Recognition of an OmpA-like domain by a minibinder

A tyrosine on a target strand stands out at this site, meeting both a strand and a helix of a 70-residue minibinder. The target is an OmpA-like domain-containing protein from Nitrospinota.

Target sequence: MKIEGHTDNAPIRTAHFPSNWELSASRAAEVARMLVTAGFPGEKLSIEGFAQYRPKIPNDSPQSRAVNRRIETVYQRGSVRKNMIDILRR

Starting binder: GKQYIDLSKFGMLIELEGDEMVRIIFEDAKRSDVERVLRRIIRALPRIERNPPPNVEIKKRYFLEALKDL

Predicted starting complex, target first:
Amino acid sequence: MKIEGHTDNAPIRTAHFPSNWELSASRAAEVARMLVTAGFPGEKLSIEGFAQYRPKIPNDSPQSRAVNRRIETVYQRGSVRKNMIDILRR
Amino acid sequence: GKQYIDLSKFGMLIELEGDEMVRIIFEDAKRSDVERVLRRIIRALPRIERNPPPNVEIKKRYFLEALKDL
Repeated sequence: MKIEGHTDNAPIRTAHFPSNWELSASRAAEVARMLVTAGFPGEKLSIEGFAQYRPKIPNDSPQSRAVNRRIETVYQRGSVRKNMIDILRR
Repeated sequence: GKQYIDLSKFGMLIELEGDEMVRIIFEDAKRSDVERVLRRIIRALPRIERNPPPNVEIKKRYFLEALKDL
């Protein structure tokens, strides 16, 4: 399962988050910790921070910017990783 | 086609695309609500993998049942 952090295009510079890269990665990491605490196996998790560079829709309005400020948790059945595990087990 | 489960009362949305993927999308959702929703979805995944639904509409019904008590 992948945890993807995304921001809108607003610039951010704080002591804790020098850029949207750190902000998006930190939000994804927070969700990963939440899942491990809830009992999800940590070895099956990965996190990614995409900053502002993977918008879901163009950053044209306050509403569209709100849509782009998001976390996505993605589970994909029958991934390439599953196929490789099956091959290795043969 | 895409199917959706609207969890906007929790600040969340579920996208179901084809038979092979689920996406849970949120911003500023309460931690406890995120934990409850994600736990329900994760618990439903092994059943769906063993008994794959024939289409995305039936897959949506399986997730709606998993989320019934929220």

All structures here are modeled, and every binding effect is a prediction drawn from them.

The binder's third strand pairs with the target backbone from Ile71, past that tyrosine, Tyr75, to Arg77. Its first helix covers target Met34, Leu35 and Phe40. Each mutant is made from the parent, the best design so far, and mutations are always in the binder.

1. With Glu27 to Pro in place, predicted binding stays about level. This loop residue gives up a salt bridge with target Arg69 and rests against target Val67. Binder Asp28 takes over the bridge and adds a backbone hydrogen bond, which may compensate. The parent is retained.

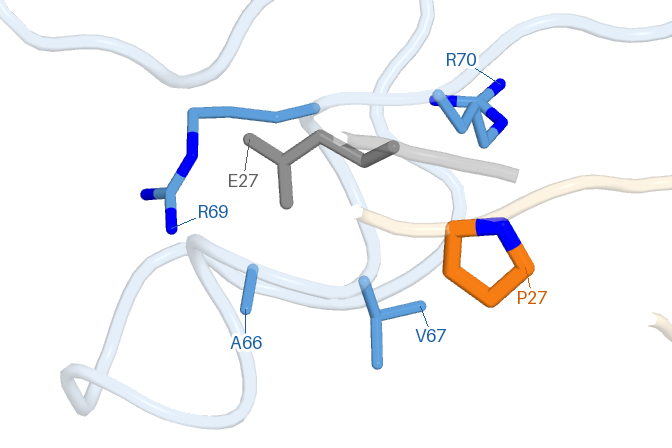
Glu27 (gray) to Pro (orange), with target Val67 and Arg69 (blue) and the old binder overlaid on the new pose. Here and below, any dashes link polar atoms that lie close in one sampled model; the text counts only contacts that most of the models share.

2. The mutant combining Ile25 to Tyr and Glu49 to Asp has diminished predicted binding. In the parent, strand residue Ile25 lies against target Arg70 and Glu72, while helix residue Glu49 hydrogen-bonds to target Tyr75 and Arg77. The mutant cannot be placed reliably, and the two effects cannot be separated.

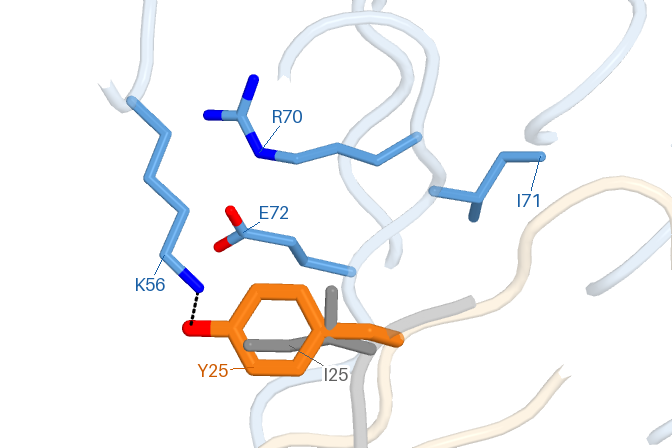
Ile25 to Tyr, with target Lys56, Arg70 and Glu72.

3. The Ile42 to Met variant's modeled grip is looser than before. Isoleucine touches target Phe40 from the helix, and the longer methionine also reaches Leu35, Ala38 and Gly39. The added contacts do not explain the loss, although confining a flexible side chain may carry a cost.

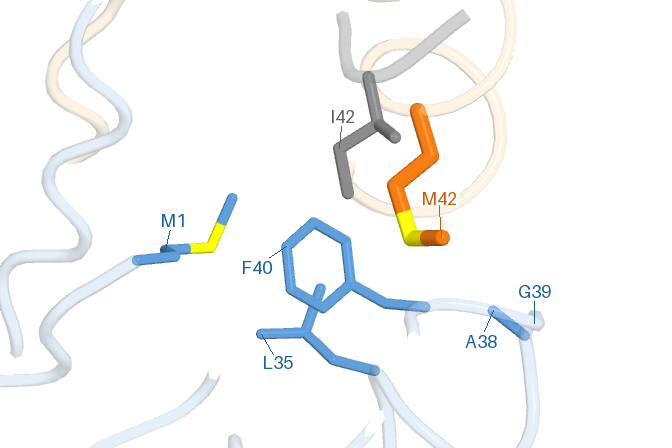
Ile42 to Met, with target Leu35, Ala38, Gly39 and Phe40.

4. In this binder, Phe26 to Asp sharply reduces predicted binding. The strand's phenylalanine lies against target Val31 and Ile71 and pairs with the Ile71 backbone. No dependable pose emerges for the mutant, plausibly because a carboxylate is costly to bury against nonpolar side chains.

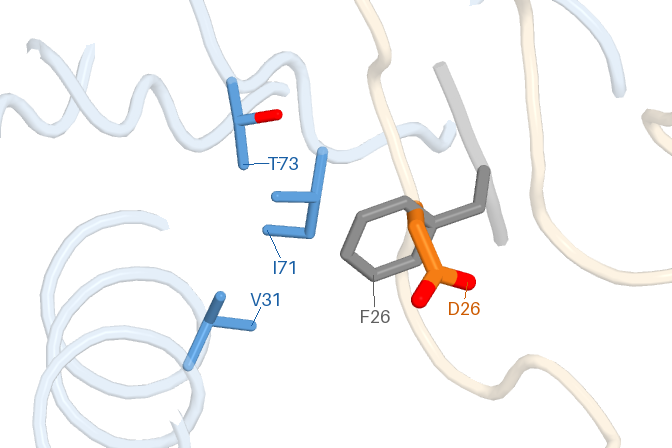
Phe26 to Asp, overlaid on the earlier pose, with target Val31, Ile71 and Thr73.

5. With Leu38 to Met in place, computed binding stays about the same. Either helix residue contacts target Leu35, suggesting that a similarly sized hydrophobic group serves equally well. The mutation is not kept.

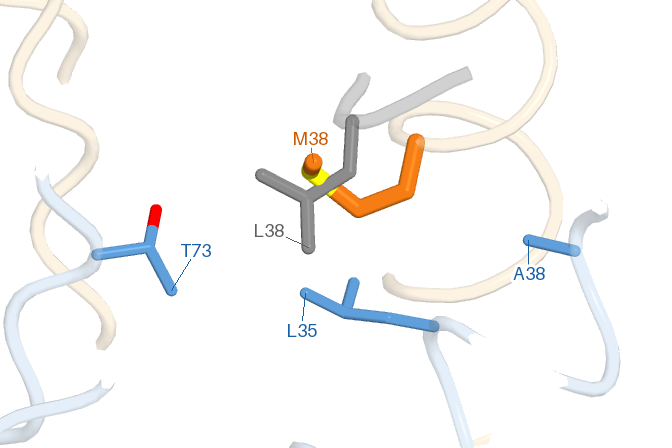
Leu38 to Met, with target Leu35, Ala38 and Thr73.

6. Mutating Ile24 to Arg leaves predicted binding greatly diminished. Ile24 pairs with target Thr73 through the backbone, and the mutant's placement is uncertain. Arginine could make the same bond, so its length or charge may be what disturbs the strand.

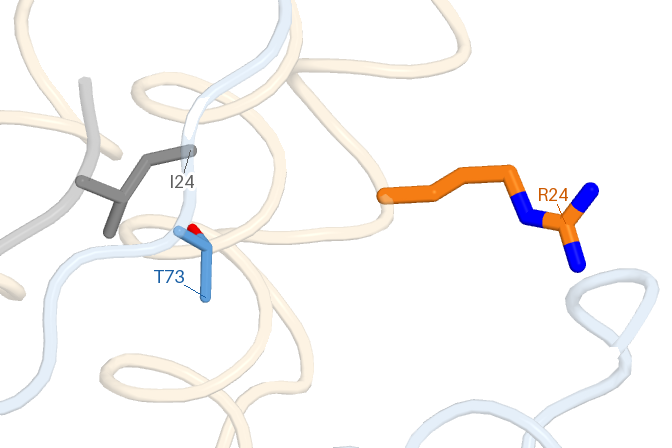
Ile24 to Arg, overlaid on the earlier pose, with target Thr73.

7. The variant with Leu45 to Tyr and Glu49 to Arg has a far looser predicted grip. Both original helix residues touch target Tyr75, and Glu49 also meets target Arg77. Added bulk or a positive charge near Arg77 could be responsible, but there is no trustworthy pose, and neither mutation is isolated.

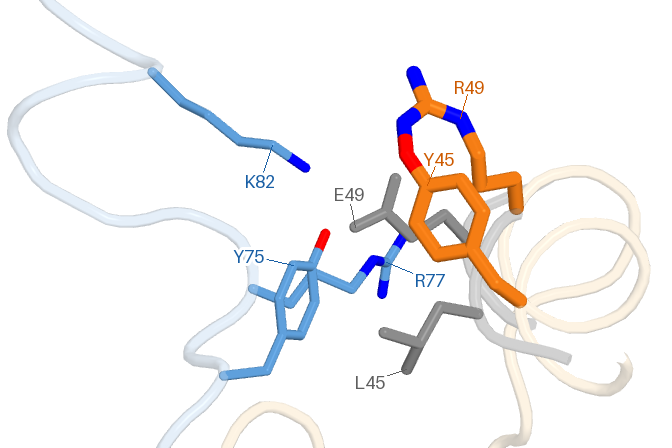
Leu45 to Tyr and Glu49 to Arg, overlaid on the earlier pose, with target Tyr75, Arg77 and Lys82.

8. In this binder, Ile25 to Arg reduces expected binding. Isoleucine's fit against target Arg70 and Glu72 gives way to an uncertain arrangement. Together with the earlier tyrosine-bearing mutant, this hints that a compact side chain suits the position.

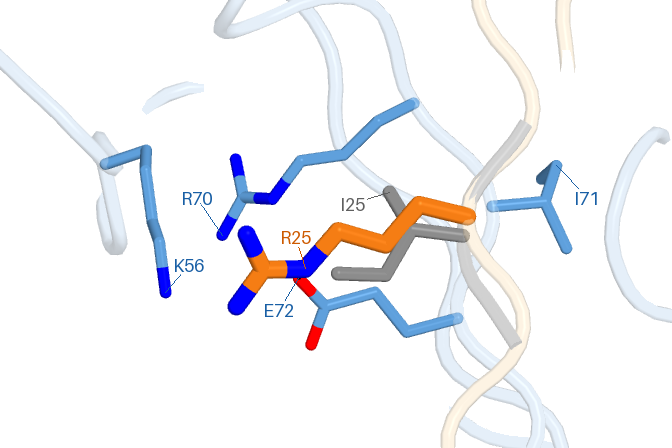
Ile25 to Arg, with target Lys56, Arg70 and Glu72.

9. With Glu15 to Ala and Phe26 to Glu in place, predicted binding falls steeply, leaving no reliable pose. Alanine cannot keep the second strand's salt bridge to target Lys56, and an acid again replaces the ring beside target Val31 and Ile71. The aspartate mutant suggests that the latter change could suffice.

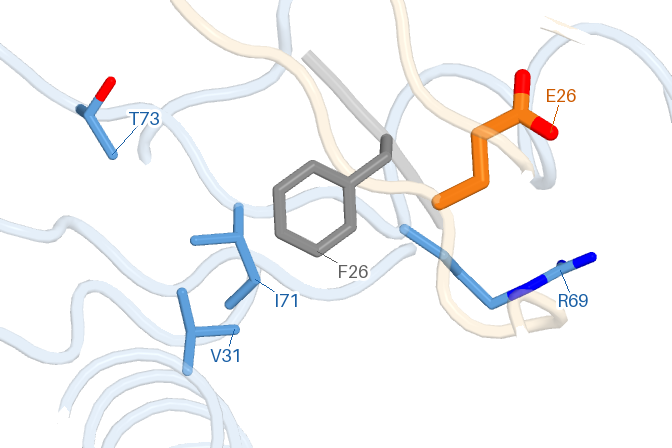
Phe26 to Glu, with target Val31, Arg69 and Ile71.

10. The mutant combining Glu27 to Asp and Ile42 to Val shows enhanced predicted binding. The shorter Asp27 only grazes target Arg69, while Val42 keeps the contact with target Phe40. Binder Asp28 gains a backbone bond to Arg69 and a salt bridge to target Arg27. Neither mutation can be credited alone, and both enter the new parent.

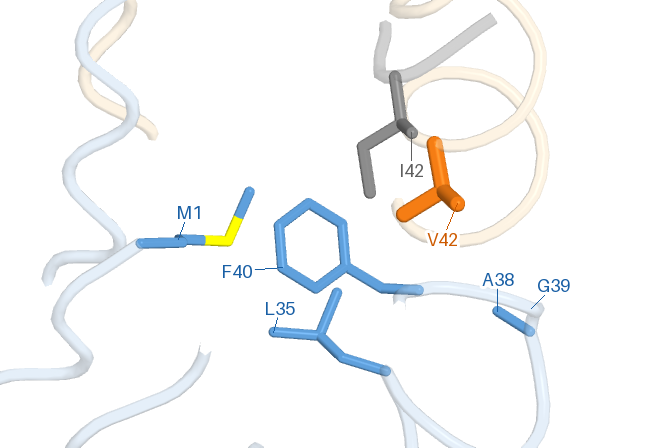
Ile42 to Val, with target Leu35, Ala38 and Phe40.

11. The Arg31 to His variant's computed grip is far tighter than before. In the parent, this helix arginine bridges to target Glu30 but lies against the like-charged target Arg27. Histidine makes no persistent contact, so relief of repulsion is a plausible cause. Binder Met21 also gains a backbone bond to target Tyr75. His31 is carried forward.

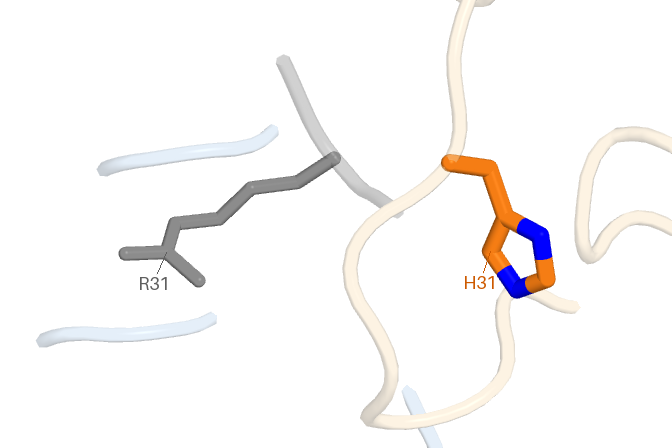
Arg31 to His, with the old binder overlaid on the new pose and no target residue near enough to draw.

12. In this binder, Pro52 to Ile reduces predicted binding. The loop proline rests on target Arg77, which isoleucine scarcely reaches, and binder Met21 loses its hold on target Tyr75. Proline's rigidity may help organize this end of the interface.

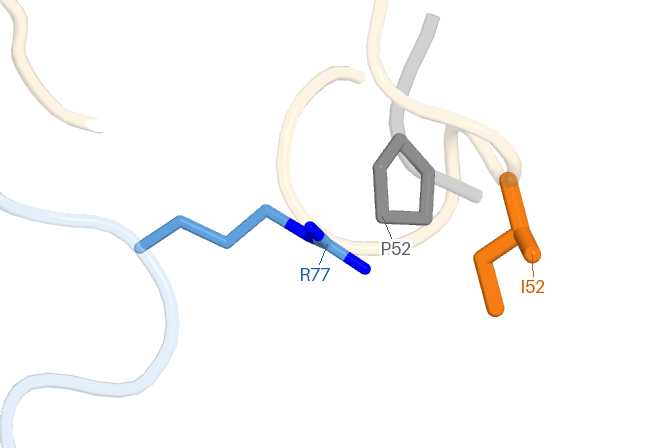
Pro52 to Ile, with target Arg77 and the old binder overlaid on the new pose.

13. With Met21 to Tyr in place, modeled binding falls. Methionine pairs with the backbone of target Tyr75 and touches both Tyr75 and Arg77, whereas tyrosine contacts target Val74 instead. The rigid ring may fit this strand position less readily.

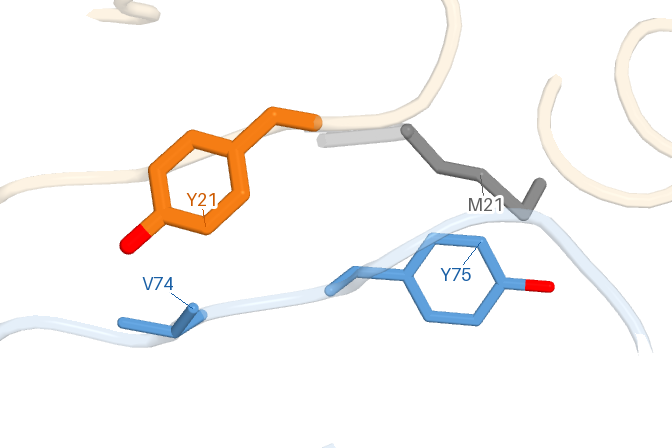
Met21 to Tyr, with target Val74 and Tyr75 and the old binder overlaid on the new pose.

14. Mutating Pro52 to Trp leaves expected binding much diminished. Tryptophan keeps the contact with target Arg77 and adds Tyr75, but binder Met21 again loses its bond to Tyr75. Extra surface apparently cannot replace a small, constrained residue in this loop.

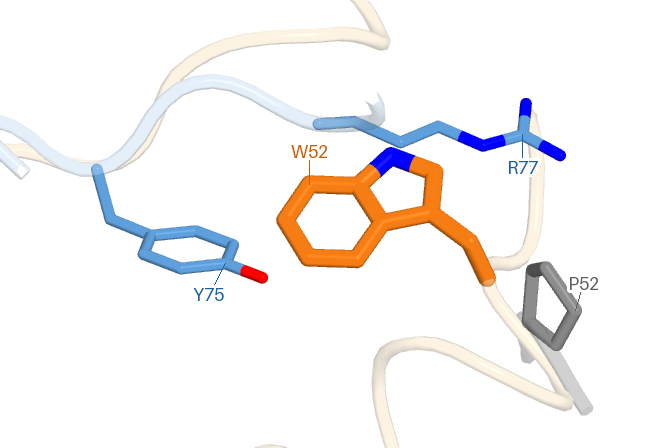
Pro52 to Trp, with target Tyr75 and Arg77.

15. The variant with Ile24 to Ser and Asp28 to Tyr is predicted to grip about as tightly as before. The pose shifts, but Ser24 keeps the backbone bond to target Thr73. Tyr28 trades the salt bridge with target Arg69 for packing against target Arg27, Glu30, Val31 and Ile71 and a hydrogen bond to Glu30. Gains and losses may cancel, and the parent stands.

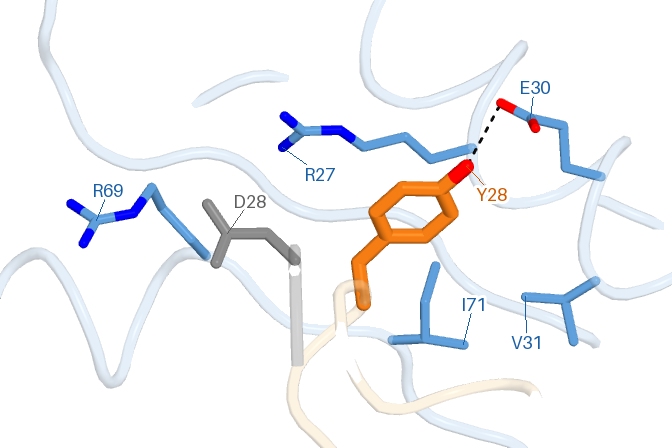
Asp28 to Tyr, with target Arg27, Glu30, Val31, Arg69 and Ile71.

16. In this binder, Arg23 to Tyr reduces computed binding. The strand loses arginine's salt bridge to target Glu72 and its contact with target Val74. Tyr23 lies against target Thr73 and takes over the backbone bond from binder Ile24, suggesting that the pairing slips by one residue.

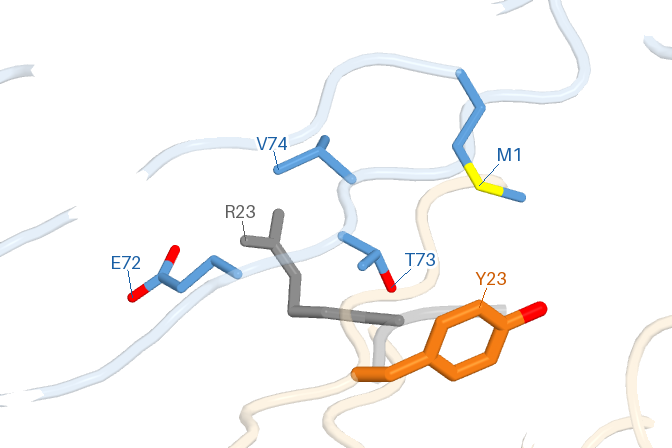
Arg23 to Tyr, with target Glu72, Thr73 and Val74.

17. With Arg23 to Val in place, predicted binding rises. The bridge to target Glu72 is again lost and the pose shifts: Val23 pairs with target Thr73, and binder Asp19 with target Arg77. Because tyrosine produces a similar slip, the gain may reflect valine's smaller size and preference for strands. Val23 is kept.

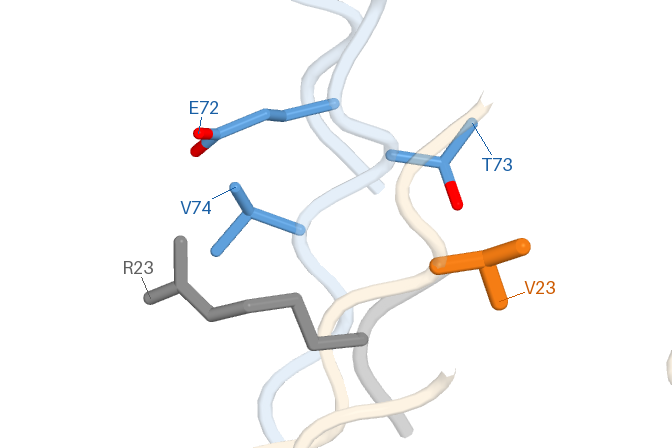
Arg23 to Val, with target Glu72, Thr73 and Val74.

The best design carries Arg23 to Val, Glu27 to Asp, Arg31 to His and Ile42 to Val, and is predicted to bind far better than the starting binder.

Final binder: GKQYIDLSKFGMLIELEGDEMVVIIFDDAKHSDVERVLRRIVRALPRIERNPPPNVEIKKRYFLEALKDL

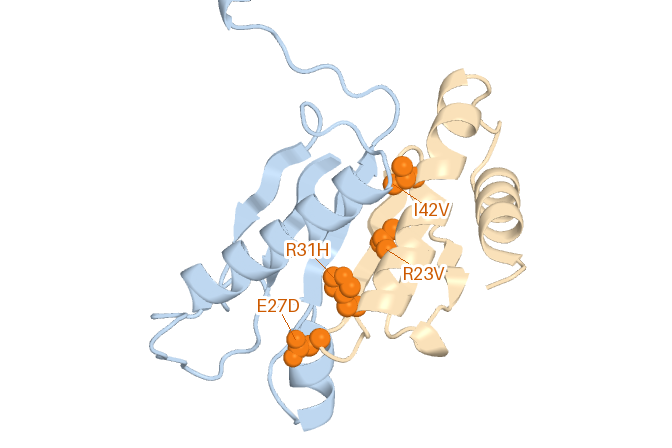
The final complex, with the target pale blue, the binder pale orange and the mutated side chains as orange spheres.

The predictions favor a binder that pairs with the target's strand and covers the adjoining hydrophobic surface. Binder Asp19, Met21, Val23, Ile25 and Asp27 form backbone bonds with target Arg77, Tyr75, Thr73, Ile71 and Arg69, respectively, with nonaromatic hydrophobic side chains favored at the middle three positions. On the binder helix, nonpolar Val34, Leu38, Val42 and Leu45 cover target Met34, Leu35, Phe40 and Tyr75. Acids suit the rim, where binder Glu15 meets target Lys56, Asp27 meets target Arg27 and Arg69, and Glu49 meets target Tyr75 and Arg77.

In the binder, the predictions disfavor arginine at position 31, tyrosine at 21 or 23, methionine at 42 and bulky replacements for Pro52. They also disfavor arginine at 24 or 25 and an acid in place of Phe26, although those results come from before the strand shifts and gives these positions new neighbors.